A phenylalanine on a helix of the target, flanked by a tyrosine and an arginine, offers a binder a nonpolar patch with positive charge around its rim. The target is a lipoprotein SmpA/OmlA domain-containing protein from Neisseriaceae, and our binder is a 77-residue minibinder with three helices. All structures and binding outcomes here come from computation, not measurement.

Target sequence: MPSPISIGRTALLAGLVCHTAGCASLDTRMKRFVGKPIDAVIKSYGVEPTEGRVKSGNNRYAYLWRYTYYSYGGREYEGSSQNGPIITNYYSDVCYSQNQDRIFYTDNQGIIVDYYWQNSNKWRVNCRTHRIGRYFRRFL

Starting binder: QIYKLLDLPPEENELFNGLVKAYEQGVFENDPELQDEEFKQDVLNFIDGLIVKVEEQSDDEELLKILFRSRKQVANQ

Predicted starting complex, target first:
């Protein structure tokens, strides 16, 4: 059987599997806020929304948290060179950024009535792992 | 305890454990290196990536508390 991320439908499969299989815990955690005031999300996340309070309909307001985050994609072989008997293989690190949007919808009283989330496609960025690596390894 | 997320490369998993150790040692409460705003933002982006991965792959509420608290402490530098 395929992995939990391999159900057929090419763009839908990749997006759906990522959204449904990989993010089931996120969906459940966001759903638990329904019925609570929006301040509960601010307290839990520790930050103000990226955008909000935005009117999205009659008796409906939207609050967006956009997480722009960084991930390491491993090393890719870039080529080789030879200088006499010495062969040098070159590799480069691959790093990505990605957005995750989390939206809560409230009524006029600020009580959460619905939610939505989505992930963006990844895009390549310069790696910043060297300094972060030195920093965190000090504490091991 | 050493934490391991299933979908992290070994290098990132090592850094994740360094973050947990830093939190346990109180480093994020006052660290001069975090006064560098560009580096502070890089650390926040790293923590946010871990939060997303833990929420996608784990029901470990205690780990999420550590990550959210670390994020808040770093942001307040």
């Amino acid at each position: 059987m395929p992995s939990p991320i391999s159900i057929g439908r090419t763009a839908l499969l990749a997006g759906l599997v990522c959204h449904t299989a990989g993010c089931a815990s996120l969906d459940t955690r966001m759903k638990r806020f329904v019925g609570k005031p929006i301040d509960a999300v601010i307290k839990s996340y520790g930050v103000e929304p990226t955008e909000g309070r935005v009117k999205s309909g009659n008796n409906r307001y939207a609050y967006l948290w956009r997480y722009t985050y960084y991930s390491y994609g491993g090393r890719e072989y870039e080529g080789s060179s030879q200088n006499g008997p010495i062969i040098t293989n070159y590799y480069s690190d691959v790093c990505y950024s990605q957005n995750q949007d989390r939206i809560f919808y409230t009524d006029n009283q600020g009580i959460i009535v619905d939610y939505y989330w989505q992930n963006s496609n990844k895009w390549r960025v310069n790696c910043r792992t060297h300094r972060i690596g030195r920093y965190f390894r000090r504490f091991l | 305890q050493i934490y391991k997320l299933l979908d992290l490369p070994p290098e990132e998993n090592e850094l994740f454990n360094g973050l947990v150790k830093a939190y346990e040692q109180g480093v994020f409460e006052n660290d001069p290196e975090l006064q560098d705003e560009e580096f502070k933002q890089d650390v926040l982006n790293f923590i946010d990536g871990l939060i997303v991965k833990v929420e996608e792959q784990s029901d470990d509420e205690e780990l999420l508390k550590i990550l959210f608290r670390s994020r808040k402490q770093v942001a307040n530098q």

That phenylalanine is target F136, and binder L15, L19, F28, V43 and F46 gather around it. Acidic binder residues pair with the nearby arginines, while helix 2 continues across target strand residues Y67 and Y69. We compare each variant with the baseline, the best design so far. Substitutions always refer to the binder.

## Variant 1: L15W and E55D

For binding to the target, L15W with E55D is predicted to be inconsequential. In helix 1, tryptophan keeps the leucine's contacts with target G133 and F136 but trades R137 for T129. In helix 2, the shorter aspartate retains the backbone hydrogen bond to target L26 and the salt bridge to R102. It also pairs with target R29, which binder E61 gives up. These exchanges may cancel out, and we keep the starting design.

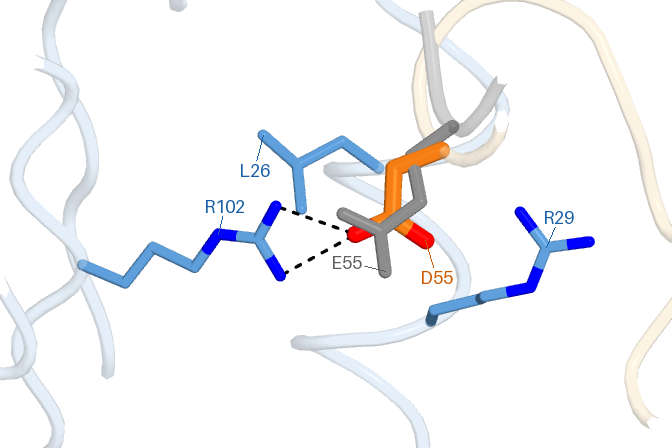
E55D with target L26, R29 and R102, showing the old side chain in gray, the new one in orange and target residues in blue. Each close-up shows one of several predicted models, with close polar atoms joined by dashes; a bond that most other predictions lack is treated as absent in the text.

## Variant 2: D59E

Within the binder, the D59E change does not appreciably alter its predicted affinity for the target. This loop aspartate hydrogen-bonds to target S25, whereas the longer glutamate finds no lasting partner. The bond therefore seems to contribute little. The baseline stands.

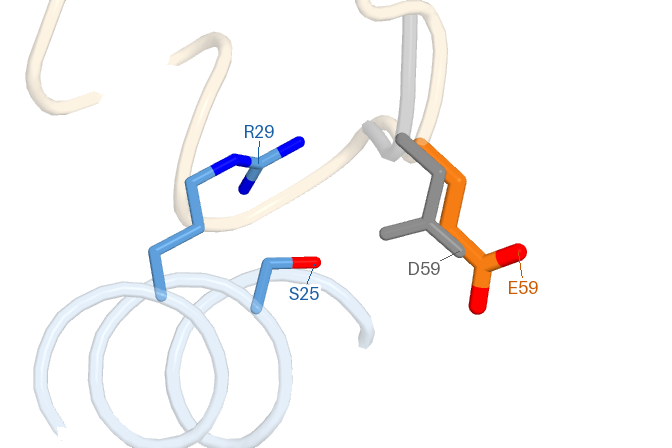
D59E with target S25 and R29.

## Variant 3: L15W, D42Q and E61F

Let's talk about L15W, D42Q and E61F. Together they leave modelled binding about the same. W15 again reaches target T129. In helix 2, Q42 still lies against target R128 and I132, but a neutral amide cannot keep the salt bridge to R128. In helix 3, F61 only grazes target R29, where glutamate paired with R29 and R32. Those ion pairs appear dispensable in this combination, and nothing is carried forward.

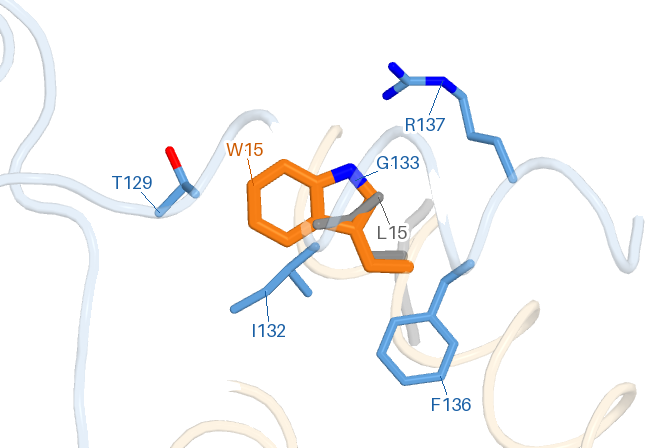
L15W with target T129, I132, G133, F136 and R137.

## Variant 4: F68R

For binding to the target, F68R is predicted to be beneficial. This helix 3 position rests against target Y45 before and after. Arginine brings a positive charge close to target R102, normally a liability, so the local contacts do not explain the gain. Elsewhere, binder D42 and N45 begin to engage target Y70, while binder L64 leaves target R29. A small adjustment in how helix 2 sits may be responsible. R68 joins the baseline.

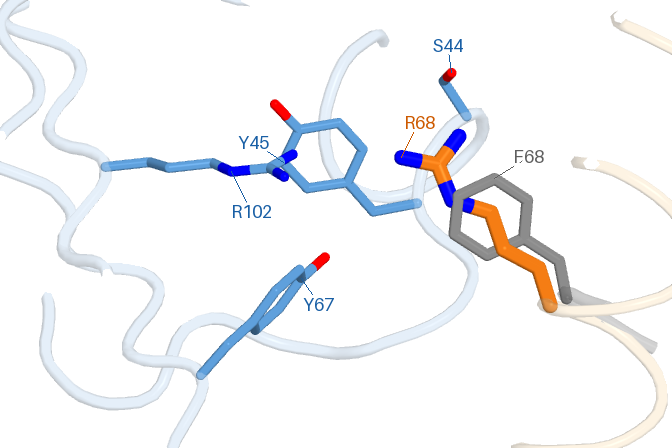
F68R with target S44, Y45, Y67 and R102.

## Variant 5: D36Y and N45S

Within the binder, the D36Y and N45S changes greatly decrease its expected affinity. In the baseline, loop residue D36 forms a salt bridge with target R131, and N45 in helix 2 touches target Y70. Tyrosine removes the charge, and serine shortens the reach toward the ring. Either could matter, but the variant cannot be placed reliably on the target, so its contacts are unknown. We keep neither substitution.

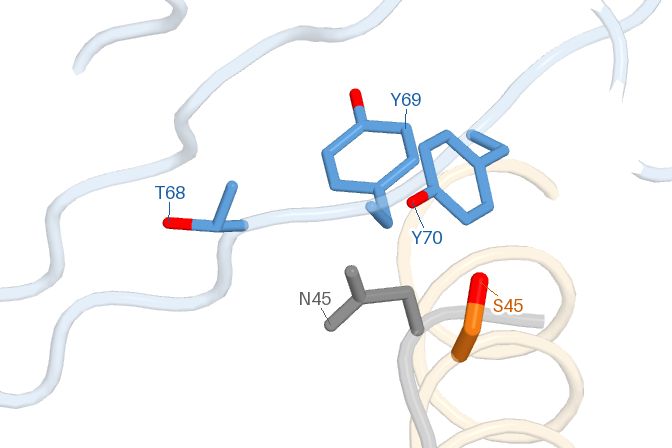
N45S, with the variant laid onto the baseline pose beside target T68, Y69 and Y70.

## Variant 6: D36Y, E55Y and S58Q

Let's talk about D36Y, E55Y and S58Q. Together they badly hurt predicted binding, and no dependable binding arrangement emerges. The tyrosines remove the acids that paired with target R131 and R102. Loop residue S58 bonded to target R29 through its backbone, which glutamine could in principle preserve. D36Y is shared with the previous variant, making it a suspect, though it is not isolated. The baseline is unchanged.

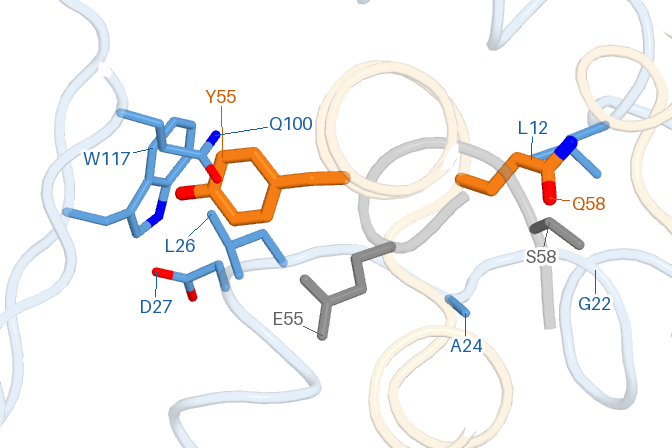
E55Y and S58Q, with the variant laid onto the baseline pose near target residues including A24, L26, D27 and Q100.

## Variant 7: L19M, A22T and L34F

For binding to the target, L19M, A22T and L34F are computed to make little difference. In helix 1, methionine takes over the leucine's contact with target F136, and T22 adds F136 to the alanine's contact with target F139. In the loop, F34 meets target Y135 as leucine did. Meanwhile, binder Q25, E33 and V43 lose interactions with target F139, R138 and F136, respectively. This face seems to tolerate some reshaping, but the baseline stays.

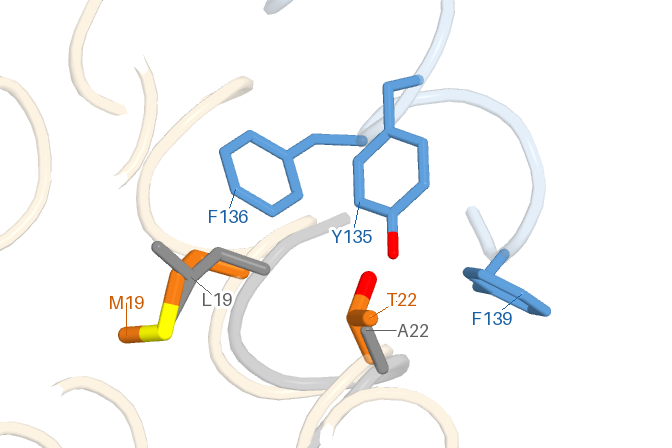
A22T and L19M with target Y135, F136 and F139.

## Variant 8: E33A and N45H

Within the binder, the E33A and N45H changes increase its predicted affinity. Alanine in the loop gives up salt bridges to target R131 and R138 but stays against Y135. Where N45 touched only target Y70, histidine also contacts T68 and hydrogen-bonds to its backbone. A ring with polar nitrogens suits a strand that offers both an aromatic side chain and an accessible backbone. That is a plausible source of the gain, although the substitutions are not separated here. Both are carried forward.

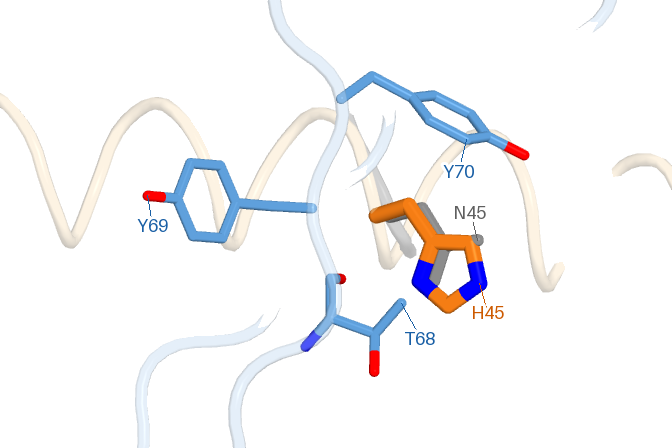
N45H with target T68, Y69 and Y70.

## Variant 9: D31M and L34M

Let's talk about D31M and L34M. This pair hurts modelled binding. Loop residue D31 hydrogen-bonds to target Y135; methionine lies against Y135 and F136 without that bond. Position 34 shifts from brushing target Y135 to brushing F136. Binder L15 gains contact with target I132 and F136, while binder F46 loses it. The missing hydrogen bond or the rearranged packing could explain the decline, and we retain the baseline.

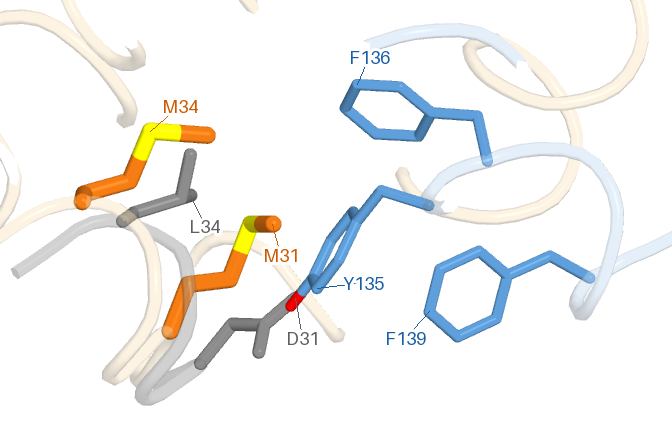
D31M and L34M with target Y135, F136 and F139.

## Variant 10: L19F, R69Q and R71Y

For binding to the target, L19F, R69Q and R71Y are predicted to be beneficial. Position 19 still meets target F136, now with an aromatic ring of its own. In helix 3, Y71 settles against target V47, where arginine had no stable partner, and position 69 makes no lasting contact either way. Binder I51 and V52 also gain contact with target Y67. Better nonpolar packing in separate parts of the site may account for the result. All three substitutions enter the baseline.

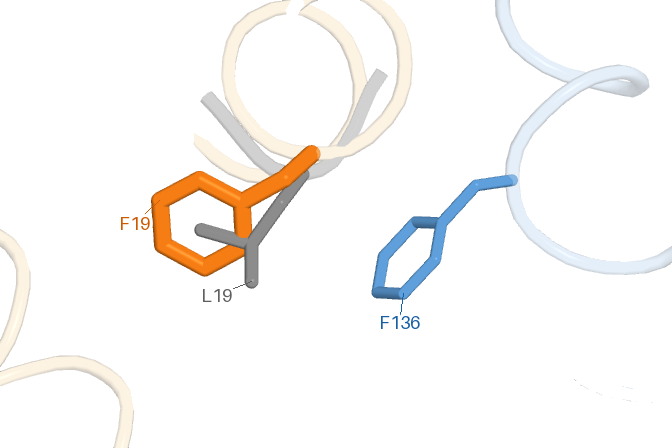
L19F with target F136.

## Variant 11: E11Q, D42Y and R68V

Within the binder, the E11Q, D42Y and R68V changes sharply decrease its computed affinity. No trustworthy pose results, so we reason from the baseline. E11 in helix 1 only skims target Y72. D42 does more, bonding to target Y70 and R128 and touching I132, while R68 lies against target Y45 and by now hydrogen-bonds to Y67. Tyrosine may crowd position 42, and valine has neither the reach nor the polar tip of arginine. None of these is kept.

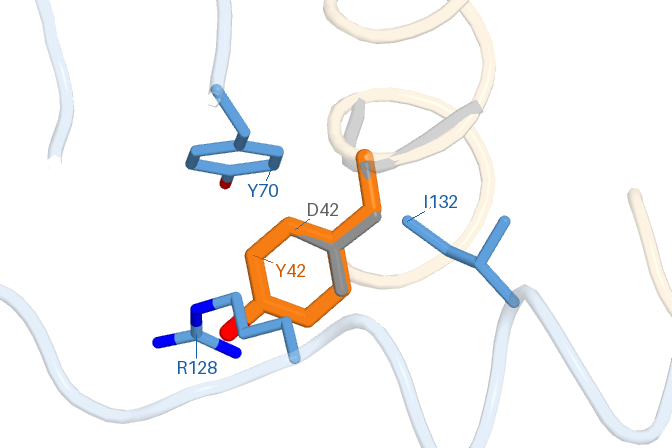
D42Y, with the variant laid onto the baseline pose beside target Y70, R128 and I132.

## Variant 12: G49L, E55Y and R68V

Let's talk about G49L, E55Y and R68V. They severely hurt predicted binding and leave the binder's placement uncertain. G49 in helix 2 lightly touches target Y69, so there may be little room for leucine. Y55 cannot reproduce the salt bridge to target R102, nor V68 the hydrogen bond to target Y67. E55Y and R68V have each appeared in an earlier large setback, but always with other substitutions. The baseline holds.

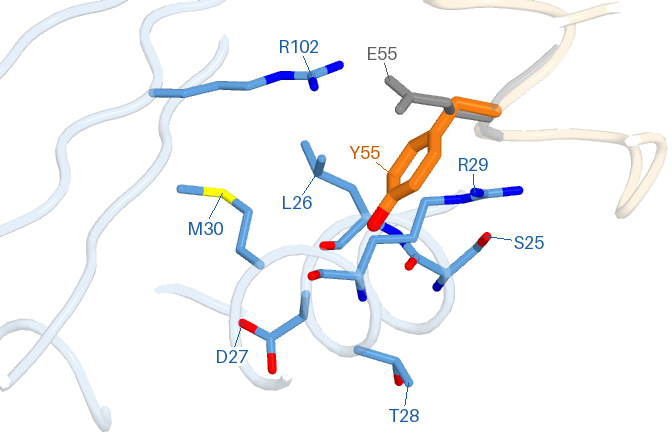
E55Y, with the variant laid onto the baseline pose near target residues including L26, R29 and R102.

## Variant 13: F19L and H45N

For binding to the target, F19L with H45N is predicted to be very harmful. Both restore starting residues. L19 still touches target F136, but N45 now meets target Y67 and loses the histidine's hold on T68 and Y70, including the backbone hydrogen bond. Binder E38 also loses its salt bridge to target R128. This supports the value of F19 and H45 as a pair without telling us which matters more. Both rings stay.

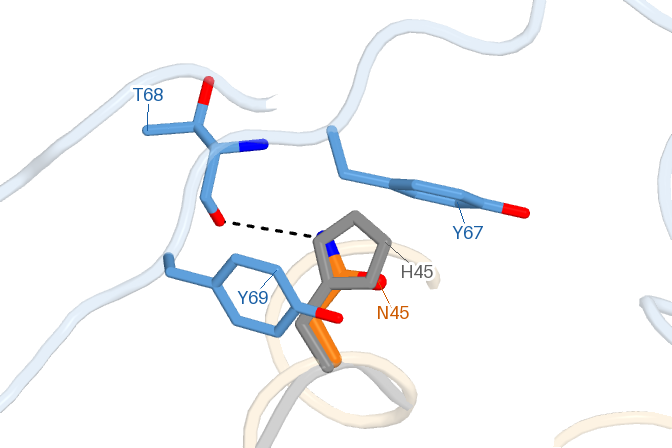
H45N, with the baseline binder laid onto the variant's pose beside target Y67, T68 and Y69.

## Variant 14: F16L, V20I and D60N

Within the binder, the F16L, V20I and D60N changes increase its expected affinity. Positions 16 and 20 in helix 1 have no persistent target contact before or after, and loop position 60 goes from none to a faint touch on target R29. Elsewhere, binder D31 and D59 gain salt bridges to target R138 and R29, respectively, while binder Q25 lets go of target F139. Direct contacts do not explain the gain, which may come from adjustments within the binder. We carry all three forward.

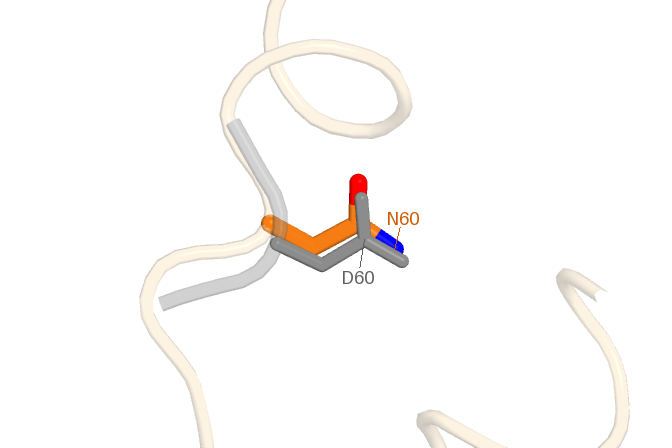
D60N, with no target residue near enough to be drawn.

## Variant 15: G49L and R68I

Let's talk about G49L and R68I. They hurt modelled binding by a wide margin. L49 makes fuller contact with target Y69 than glycine did, but I68 loses the arginine's contacts with target Y45 and Y67. The whole binder shifts: its E38 no longer pairs with target R128, and its D42 loses the hydrogen bond to target Y70. The added contact apparently cannot offset these losses, and we discard the pair.

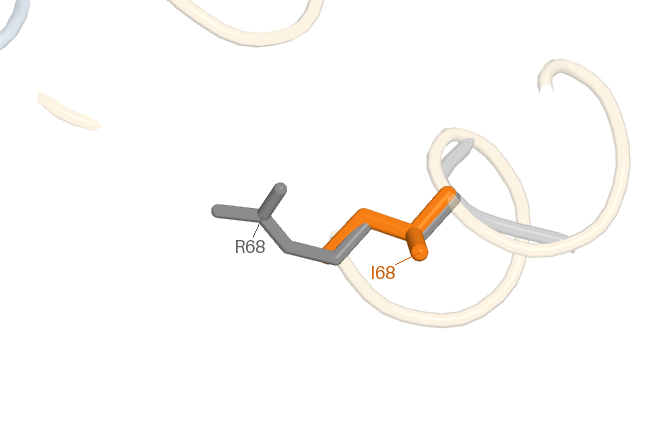
R68I, with the baseline binder laid onto the variant's pose and no target residue near enough to be drawn.

## Variant 16: E14Q, D42E and H45Q

For binding to the target, E14Q, D42E and H45Q are predicted to be harmful. In helix 1, Q14 stays against target R137 and L140 but loses the salt bridge to R137. E42 keeps its charge yet loses both the salt bridge to target R128 and the hydrogen bond to Y70, suggesting that length matters here. Q45 still touches target T68, but leaves Y70 and hydrogen-bonds to R128 instead of the strand backbone. Even conservative substitutions can rearrange a polar network. The baseline is retained.

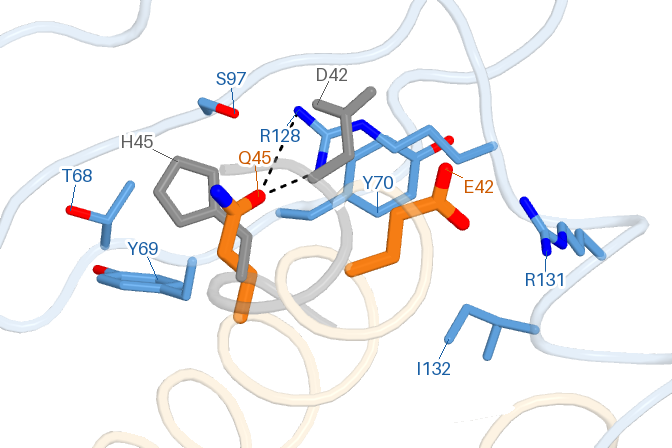
D42E and H45Q with target residues including T68, Y70, R128 and I132.

## The resulting design

The best design is variant 14, which is predicted to bind far better than the start. It carries F16L, L19F, V20I, E33A, N45H, D60N, F68R, R69Q and R71Y.

Final binder: QIYKLLDLPPEENELLNGFIKAYEQGVFENDPALQDEEFKQDVLHFIDGLIVKVEEQSDNEELLKILRQSYKQVANQ

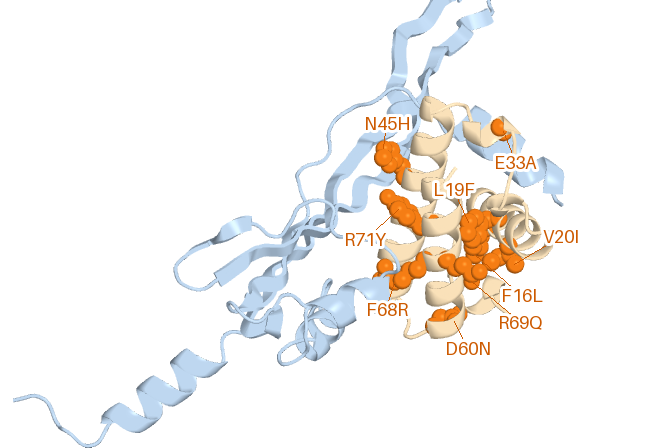
The final complex, with the target in pale blue, the binder in pale orange and side chains that differ from the start as orange spheres.

## What this target wants

The predictions favor a nonpolar cover over target I132, Y135, F136 and F139, supplied by binder F19, A22, V27, F28, F39 and F46. Of these, only positions 19 and 22 are varied, so the case for the rest comes from contacts alone. Around that cover, binder acids E14, D31, D36, E38 and D42 meet the target's arginines, and E55 pairs with target R102 farther along. Not every salt bridge appears necessary: E33A is part of an improvement, and D42Q and E61F are tolerated in an early variant.

Along the target's strand, the predictions favor a histidine at binder position 45 that reaches the backbone of target T68, a short acid at 42, glycine at 49, and aliphatic side chains at 51 and 52. In helix 3 they favor tyrosine at 71 against target V47, and the long, hydrogen-bonding arginine at 68, the only improvement traced to a single substitution.

The predictions disfavor tyrosine in place of the binder's acids at 36, 42 and 55, leucine at 49, valine or isoleucine at 68, methionines at 31 and 34, and the loss of histidine at 45. Each of those warnings rests on substitutions made in combination, so their individual costs remain uncertain.